# Substitutions in an antibody Fv against a Bacillus DUF1798 family protein

The surface this antibody Fv covers on its target, a DUF1798 family protein from Bacillus, is made of helices and neighbouring loops. It offers aromatic and aliphatic side chains interspersed with polar and charged ones. All structures and binding outcomes here are computer predictions, not measurements.

Target: MDEQSNLWILTSELLKLVQQADEVYETVRSTGKEMDFYTEVKPFADKMKSLSDEWEAEAKKWLMSQKPKYIHKQQITATLENLQIIAVQAFFPKTSYSRFKQTVHSVEYVLNEVKRNVHDGESPKNVINDNES

Starting Fv: VH: QVQLQQSGPRLVRPSQTLSLTCAISGDSIDAKLLVWSWIRQSPSRGLEWLGRTHFLDGWNNDYAVSVKSRITVNPDTSRNQFTLQLNSVTPEDTALYYCARSDILTFPFEIWGQGTLVTVSS VL: QSALTQPASVSGSPGQSITISCTGTSSDTGGLQFVSWYQQHPDKAPKVLLYEVNKRASGVSSRFSGSKSGNTASLTISGLQAEDQADYHCSSYDKTNPLVFGGGTKLTVL

Computed backbone of the complex, before any changes:
Amino acid sequence: MDEQSNLWILTSELLKLVQQADEVYETVRSTGKEMDFYTEVKPFADKMKSLSDEWEAEAKKWLMSQKPKYIHKQQITATLENLQIIAVQAFFPKTSYSRFKQTVHSVEYVLNEVKRNVHDGESPKNVINDNES
Amino acid sequence: QVQLQQSGPRLVRPSQTLSLTCAISGDSIDAKLLVWSWIRQSPSRGLEWLGRTHFLDGWNNDYAVSVKSRITVNPDTSRNQFTLQLNSVTPEDTALYYCARSDILTFPFEIWGQGTLVTVSS
Amino acid sequence: QSALTQPASVSGSPGQSITISCTGTSSDTGGLQFVSWYQQHPDKAPKVLLYEVNKRASGVSSRFSGSKSGNTASLTISGLQAEDQADYHCSSYDKTNPLVFGGGTKLTVL
Repeated sequence: MDEQSNLWILTSELLKLVQQADEVYETVRSTGKEMDFYTEVKPFADKMKSLSDEWEAEAKKWLMSQKPKYIHKQQITATLENLQIIAVQAFFPKTSYSRFKQTVHSVEYVLNEVKRNVHDGESPKNVINDNES
Repeated sequence: QVQLQQSGPRLVRPSQTLSLTCAISGDSIDAKLLVWSWIRQSPSRGLEWLGRTHFLDGWNNDYAVSVKSRITVNPDTSRNQFTLQLNSVTPEDTALYYCARSDILTFPFEIWGQGTLVTVSS
Repeated sequence: QSALTQPASVSGSPGQSITISCTGTSSDTGGLQFVSWYQQHPDKAPKVLLYEVNKRASGVSSRFSGSKSGNTASLTISGLQAEDQADYHCSSYDKTNPLVFGGGTKLTVL
């Protein structure tokens, strides 16, 4: 099976988790609902950490082999860190609304760029994402 | 290396406020996902977690039920330290006090201060 | 309501295996899923050995292992050595406090 297919799957699963975090935050902020840390927060954050660690490894490997033009190692590293932070922040009402939404937007931007560039790279002649984006 | 350095008085009179400071080097007190706690130890009660503070775009504090009415943990980002204030102390508050760092998700207390023995007596 | 109960003391001879128990009093301790174990030598701060029941902290010997069954967690020390003589504490989550400690166990190496 195609290695780029695995990165696409991981990226798509992370986008789903980011949406779930955003929905949790909206609920927590609007209702003030206290979530139990050990039965609700930690399982979600552990899932995000596991998936994002795997994604980072695959994304870094993909960057070295395909060298896409507008995606850099720093963006992958920053996205990993932000994914793991928002997975916890989403459950705390004191999290700043504007900063949380900006972080979600930034993460979604990078994840969608990776997803699009993996989808477009399909043959040996497309080793670098310089033919079409 | 991360180090926690404690300071504060070793003798406090009954009914007064016990105040201890934990200075942090090698980490920032507002580093996300790190948790800063106070723990005490006495022969009669063993180890007791007292309270914690952590920063996730705002300060979040939790306190043990047994001391919740008397305790405050205050972070200070400008000095990179946090304090314990325990009001209305009695001889039962005599203990060896520790500060400690943990990770909110995965790790217990991996970094401890040196300990401060506080005696509450006349 | 819930507390963690440890034996006051245990003893063993060099080379033997010993087990220290930590028992919760209710299901509100989350079934002891987040039990940690600490070793404390005289006049020193506690040092973490295990977390999340059976995960070893960095640099901790594989002679230390952890398990749980029902409402009881166990620390097992195999190949007992003189330097293992110390106090041992368990800790866990409790619904009224984010963290509670057991009463501690003094291990004597004979």

Binder residues are marked HC (heavy chain) or LC (light chain), and unmarked residues belong to the target. Numbering is sequential along each chain and follows no antibody scheme.

The target's helices present K42, A45, I85, V88, Q89 and R99, while its loops contribute F37, Y38, F92 and K94 to S96. The starting Fv is the first template. Each mutant is built on the current template and replaces it only if predicted to bind better.

1. If the binder is given HC H54F, it will likely bind the target better. The histidine in CDR-H2 only grazes target F92, whereas phenylalanine packs against it. A less polar ring is probably a better partner for this aromatic loop residue. HC H54F enters the template.

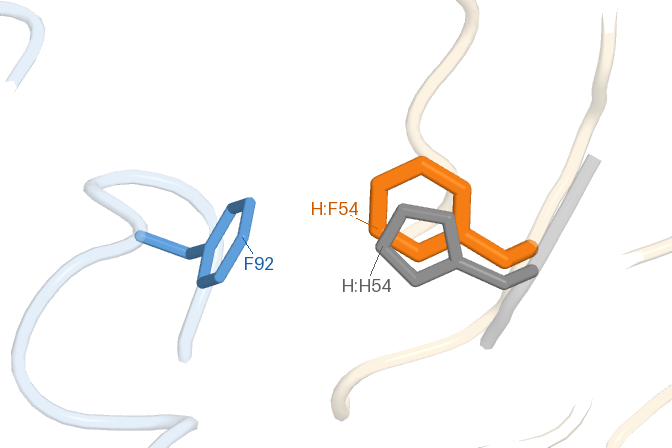
HC H54F beside target F92, with the old side chain gray, the new one orange and the target residue blue. Throughout, dashed lines are the polar contacts of just the one model drawn; the text counts only contacts that most of the models share.

2. In the model, HC K32Q + F107L renders the binder far stickier toward the target. In CDR-H1, glutamine keeps the lysine's packing against I85 and adds a hydrogen bond to Q89. It also removes a positive charge that lies near target R99 in the starting Fv. In CDR-H3, leucine touches Y38 where phenylalanine touches both F37 and Y38. Elsewhere, HC D57 gains a hydrogen bond to Q89, and HC I104 reaches V88. Neither substitution can be credited alone, and both are carried forward.

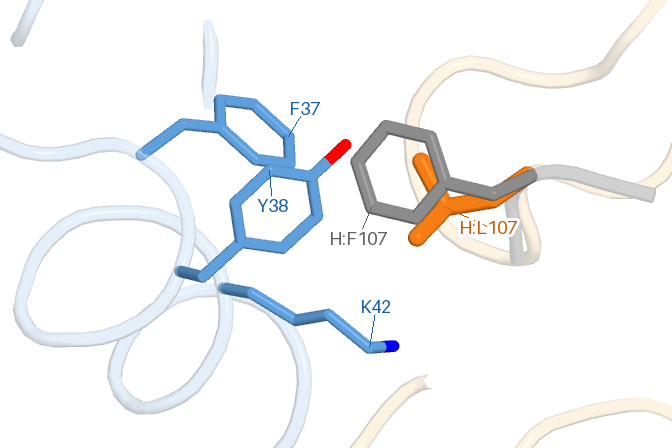
HC F107L with target F37, Y38 and K42.

3. Mutant HC Q32P has much lower predicted affinity than the template. Proline still rests against I85 but has no side-chain amide to bond with Q89. The hydrogen bonds from HC D57 to Q89 and from the HC L56 backbone to T95 also disappear, suggesting that the disturbance spreads into CDR-H2. The template is unchanged.

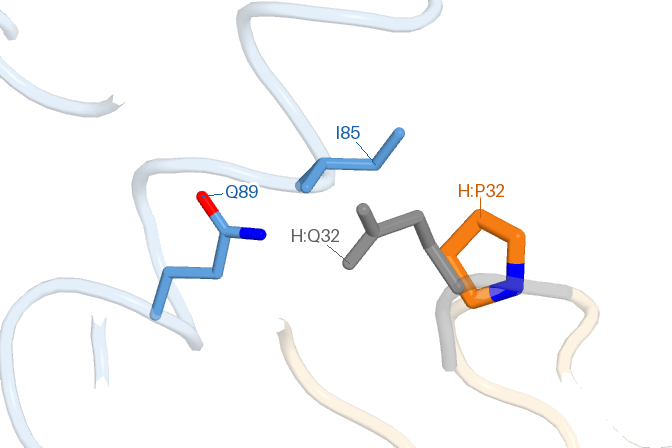
HC Q32P with target I85 and Q89.

4. For binding to the target, HC I104V is predicted to be detrimental. Both side chains at this CDR-H3 position meet F37 and V88, so the contacts do not explain the loss. Valine, one carbon smaller, may fill the space less snugly. Isoleucine stays.

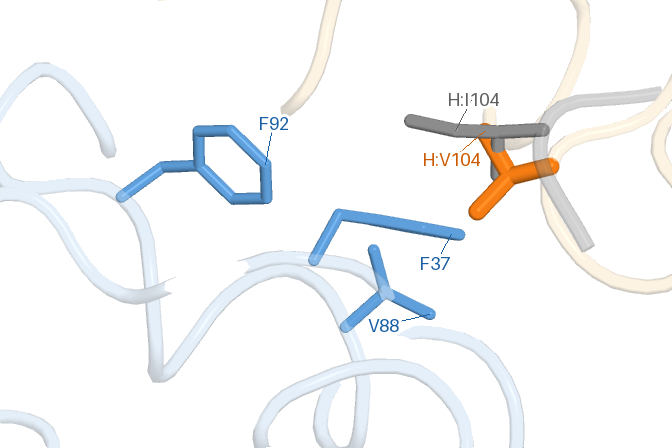
HC I104V among target F37, V88 and F92.

5. Relative to the template, HC N60S + L107F makes the modelled interaction much weaker. Serine in CDR-H2, like asparagine, only brushes F92 and K94. The restored phenylalanine in CDR-H3 touches K42 as well as Y38, yet HC D57 loses its hydrogen bond to Q89 and HC L56 its backbone bond to T95. Together with mutant 2, this hints that leucine suits HC position 107 better, although neither mutant isolates it. The pair is dropped.

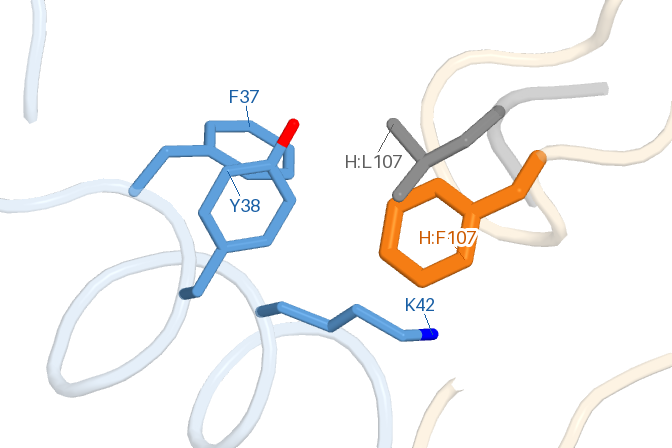
HC L107F with target F37, Y38 and K42.

6. Given HC L56W, the binder will likely bind the target far worse. This CDR-H2 leucine nestles against V88, Q89 and F92 while its backbone bonds to T95. The tryptophan mutant cannot be placed reliably, so its contacts are unknown. The indole may simply be too bulky for the site. Leucine is retained.

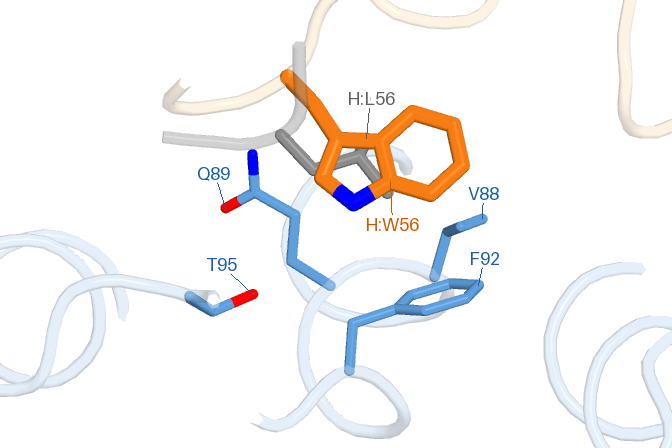
HC L56W with target V88, Q89, F92 and T95.

7. As computed, HC D57H leaves the binder less sticky toward the target. The CDR-H2 aspartate forms a salt bridge with R99, a hydrogen bond to Q89 and a backbone-to-backbone bond with S96. Histidine preserves the backbone bond and lies against Q89 and R99, but makes neither polar side-chain link. Those missing links plausibly account for the decline, and the template keeps aspartate.

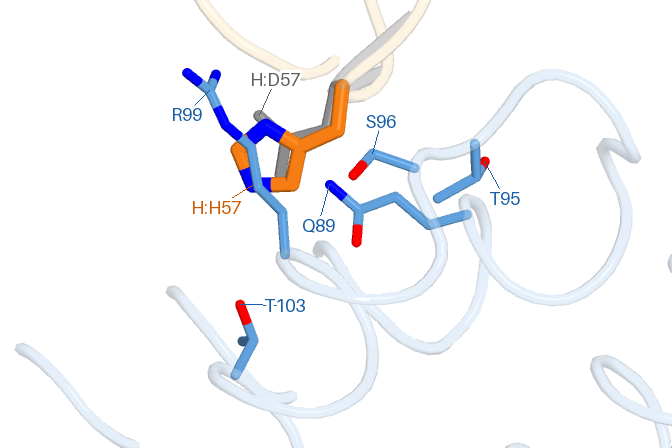
HC D57H with target Q89, T95, S96 and R99.

8. Mutant HC D57L falls far below the template in predicted affinity. No dependable bound structure emerges, so any explanation rests on chemistry. Leucine resembles aspartate in shape, but its side chain can neither pair with the charge of R99 nor accept a hydrogen bond from Q89. It is set aside.

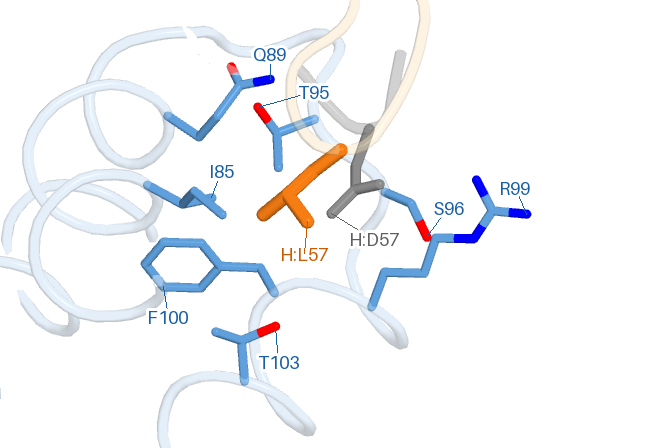
HC D57L with nearby target residues, including Q89, S96 and R99.

9. HC Q32D is expected to be strongly detrimental to binding. Aspartate keeps the I85 contact but loses the hydrogen bond to Q89, perhaps because it is shorter than glutamine and lacks an amide donor. HC D57 also loses its bond to Q89, and HC L33 comes away from I85. Glutamine stays.

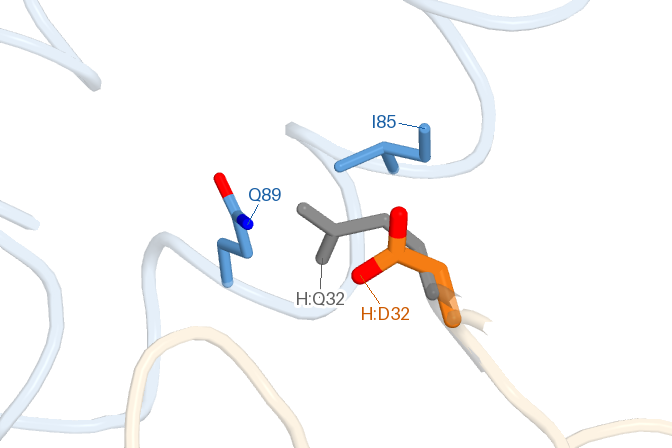
HC Q32D beside target I85 and Q89.

10. Compared with the template, HC D57T makes the predicted interaction much weaker. Threonine rests against T95 and gives up the aspartate's links to Q89, S96 and R99. The binder shifts on the target, parting HC L33 from I85 and HC F54 from F92. Alongside the histidine and leucine results, this suggests that aspartate helps anchor the Fv, and it remains in place.

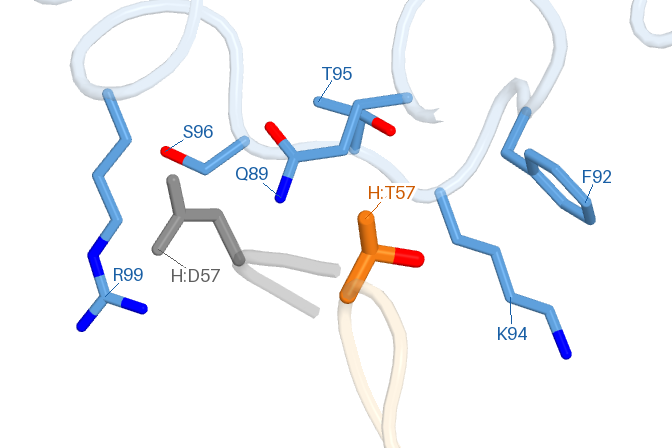
HC D57T with target residues including Q89, T95, S96 and R99.

11. If the binder receives HC Q32R, it will likely bind far worse. Arginine touches I85 without bonding to Q89, and both HC L56 and HC I104 lose contact with V88. Lysine, proline, aspartate and arginine all reach I85, so what distinguishes glutamine appears to be its hydrogen bond. The template stands.

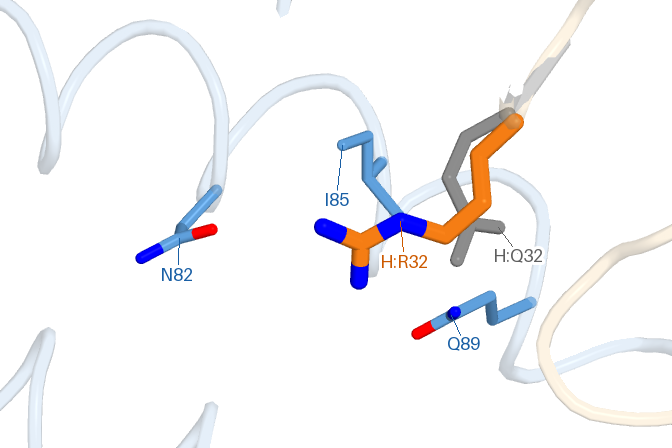
HC Q32R with target N82, I85 and Q89.

12. In the prediction, HC G58W + I104F renders the binder less sticky. Where the CDR-H2 glycine hardly meets K94, tryptophan spreads over F92, K94 and T95. Phenylalanine keeps the isoleucine's partners, F37 and V88. However, the HC Q32 bond to Q89, the HC L56 bond to T95 and the HC F54 contact with F92 are lost. Added bulk from either substitution may displace more useful contacts than it creates, and neither is kept.

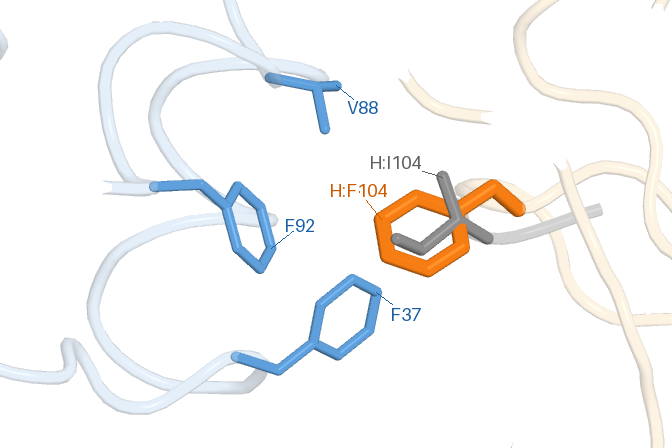
HC I104F among target F37, V88 and F92.

13. Mutant LC F34L has higher predicted affinity than the template. In CDR-L1, leucine retains the phenylalanine's contacts with Y38 and K42 and adds F37. HC L105 and LC Y93 also reach F37, although HC I104 leaves it, and LC Q33 now meets Y38. The smaller side chain seems to let neighbouring loops settle around the two target rings. LC F34L joins the template.

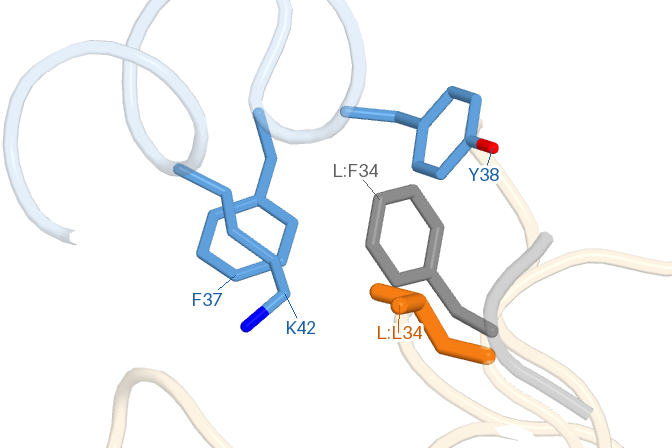
LC F34L with target F37, Y38 and K42.

14. For binding, HC F54M + L56R is predicted to be highly detrimental. Methionine makes no lasting target contact in place of the ring against F92. Arginine touches F92 but gives up the leucine's hold on V88, Q89 and T95, and HC D57 separates from Q89. Flexible or charged side chains probably fit this largely nonpolar patch poorly, though their effects cannot be separated. Both are discarded.

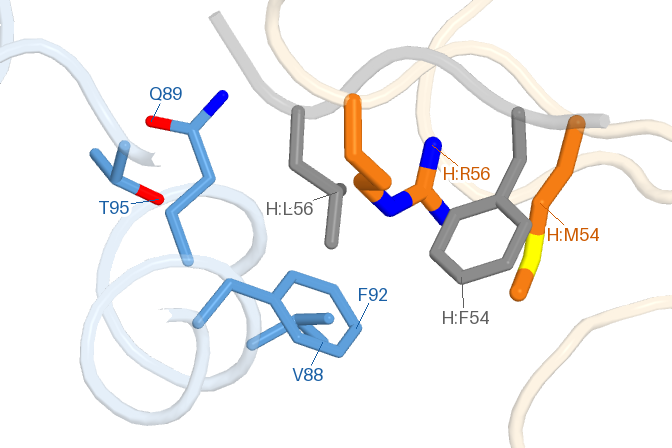
HC F54M + L56R with target V88, Q89, F92 and T95.

15. Relative to the template, HC W59Q makes the computed interaction weaker. The CDR-H2 tryptophan only skims K94, while glutamine makes a backbone hydrogen bond to it. Nearby, however, HC D57 loses Q89 and trades its backbone-to-backbone bond with S96 for another hydrogen bond to that backbone. Tryptophan may help shape the loop despite its slight contact, and it is retained.

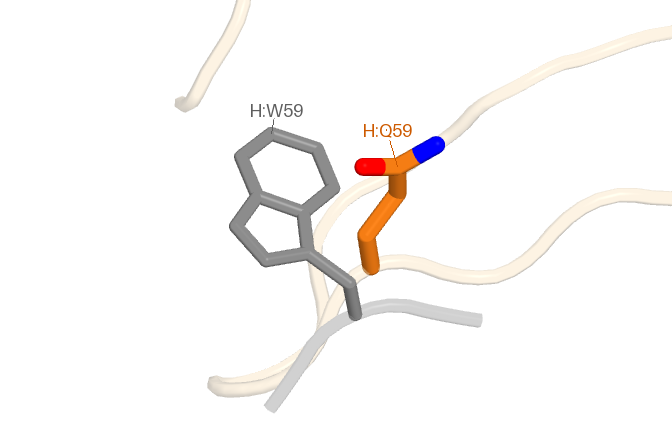
HC W59Q, with no target residue near enough to be drawn.

The top-ranked design is mutant 13, which carries HC K32Q + H54F + F107L and LC F34L. It is predicted to bind far better than the starting Fv, and its interface is modelled with confidence.

Final Fv: VH: QVQLQQSGPRLVRPSQTLSLTCAISGDSIDAQLLVWSWIRQSPSRGLEWLGRTFFLDGWNNDYAVSVKSRITVNPDTSRNQFTLQLNSVTPEDTALYYCARSDILTLPFEIWGQGTLVTVSS VL: QSALTQPASVSGSPGQSITISCTGTSSDTGGLQLVSWYQQHPDKAPKVLLYEVNKRASGVSSRFSGSKSGNTASLTISGLQAEDQADYHCSSYDKTNPLVFGGGTKLTVL

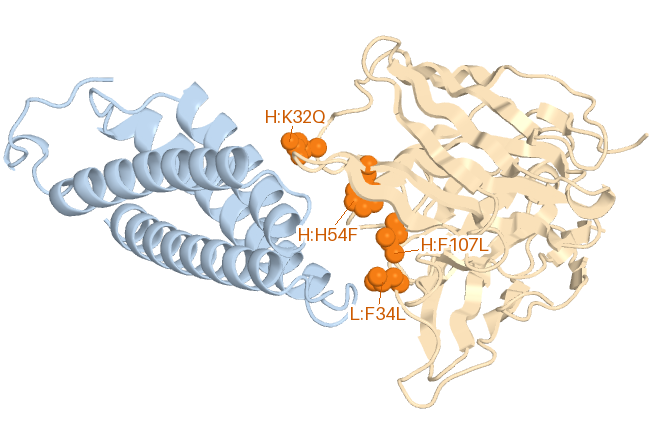
The final complex, with the target pale blue, the binder pale orange and side chains that differ from the start as orange spheres.

On this target, the predictions favor closely matched polar partners for Q89 and R99: glutamine at HC 32 to bond with Q89, and aspartate at HC 57 to engage both. Beside them, V88 and F92 are best served by nonpolar side chains, with phenylalanine at HC 54, leucine at HC 56 and isoleucine at HC 104. Around F37 and Y38, leucine is favored over phenylalanine at LC 34 and, less certainly, at HC 107. HC L33, HC L105 and LC Y93 add packing, while LC E52 and LC K95 form salt bridges with K42 and D36 respectively, though none of these is varied here.

The predictions disfavor charge or proline at HC 32, loss of the carboxylate at HC 57, a bulky ring at HC 56, a shorter side chain at HC 104 and glutamine in place of HC W59. They also warn against gaining contacts at the expense of the hydrogen bonds to Q89.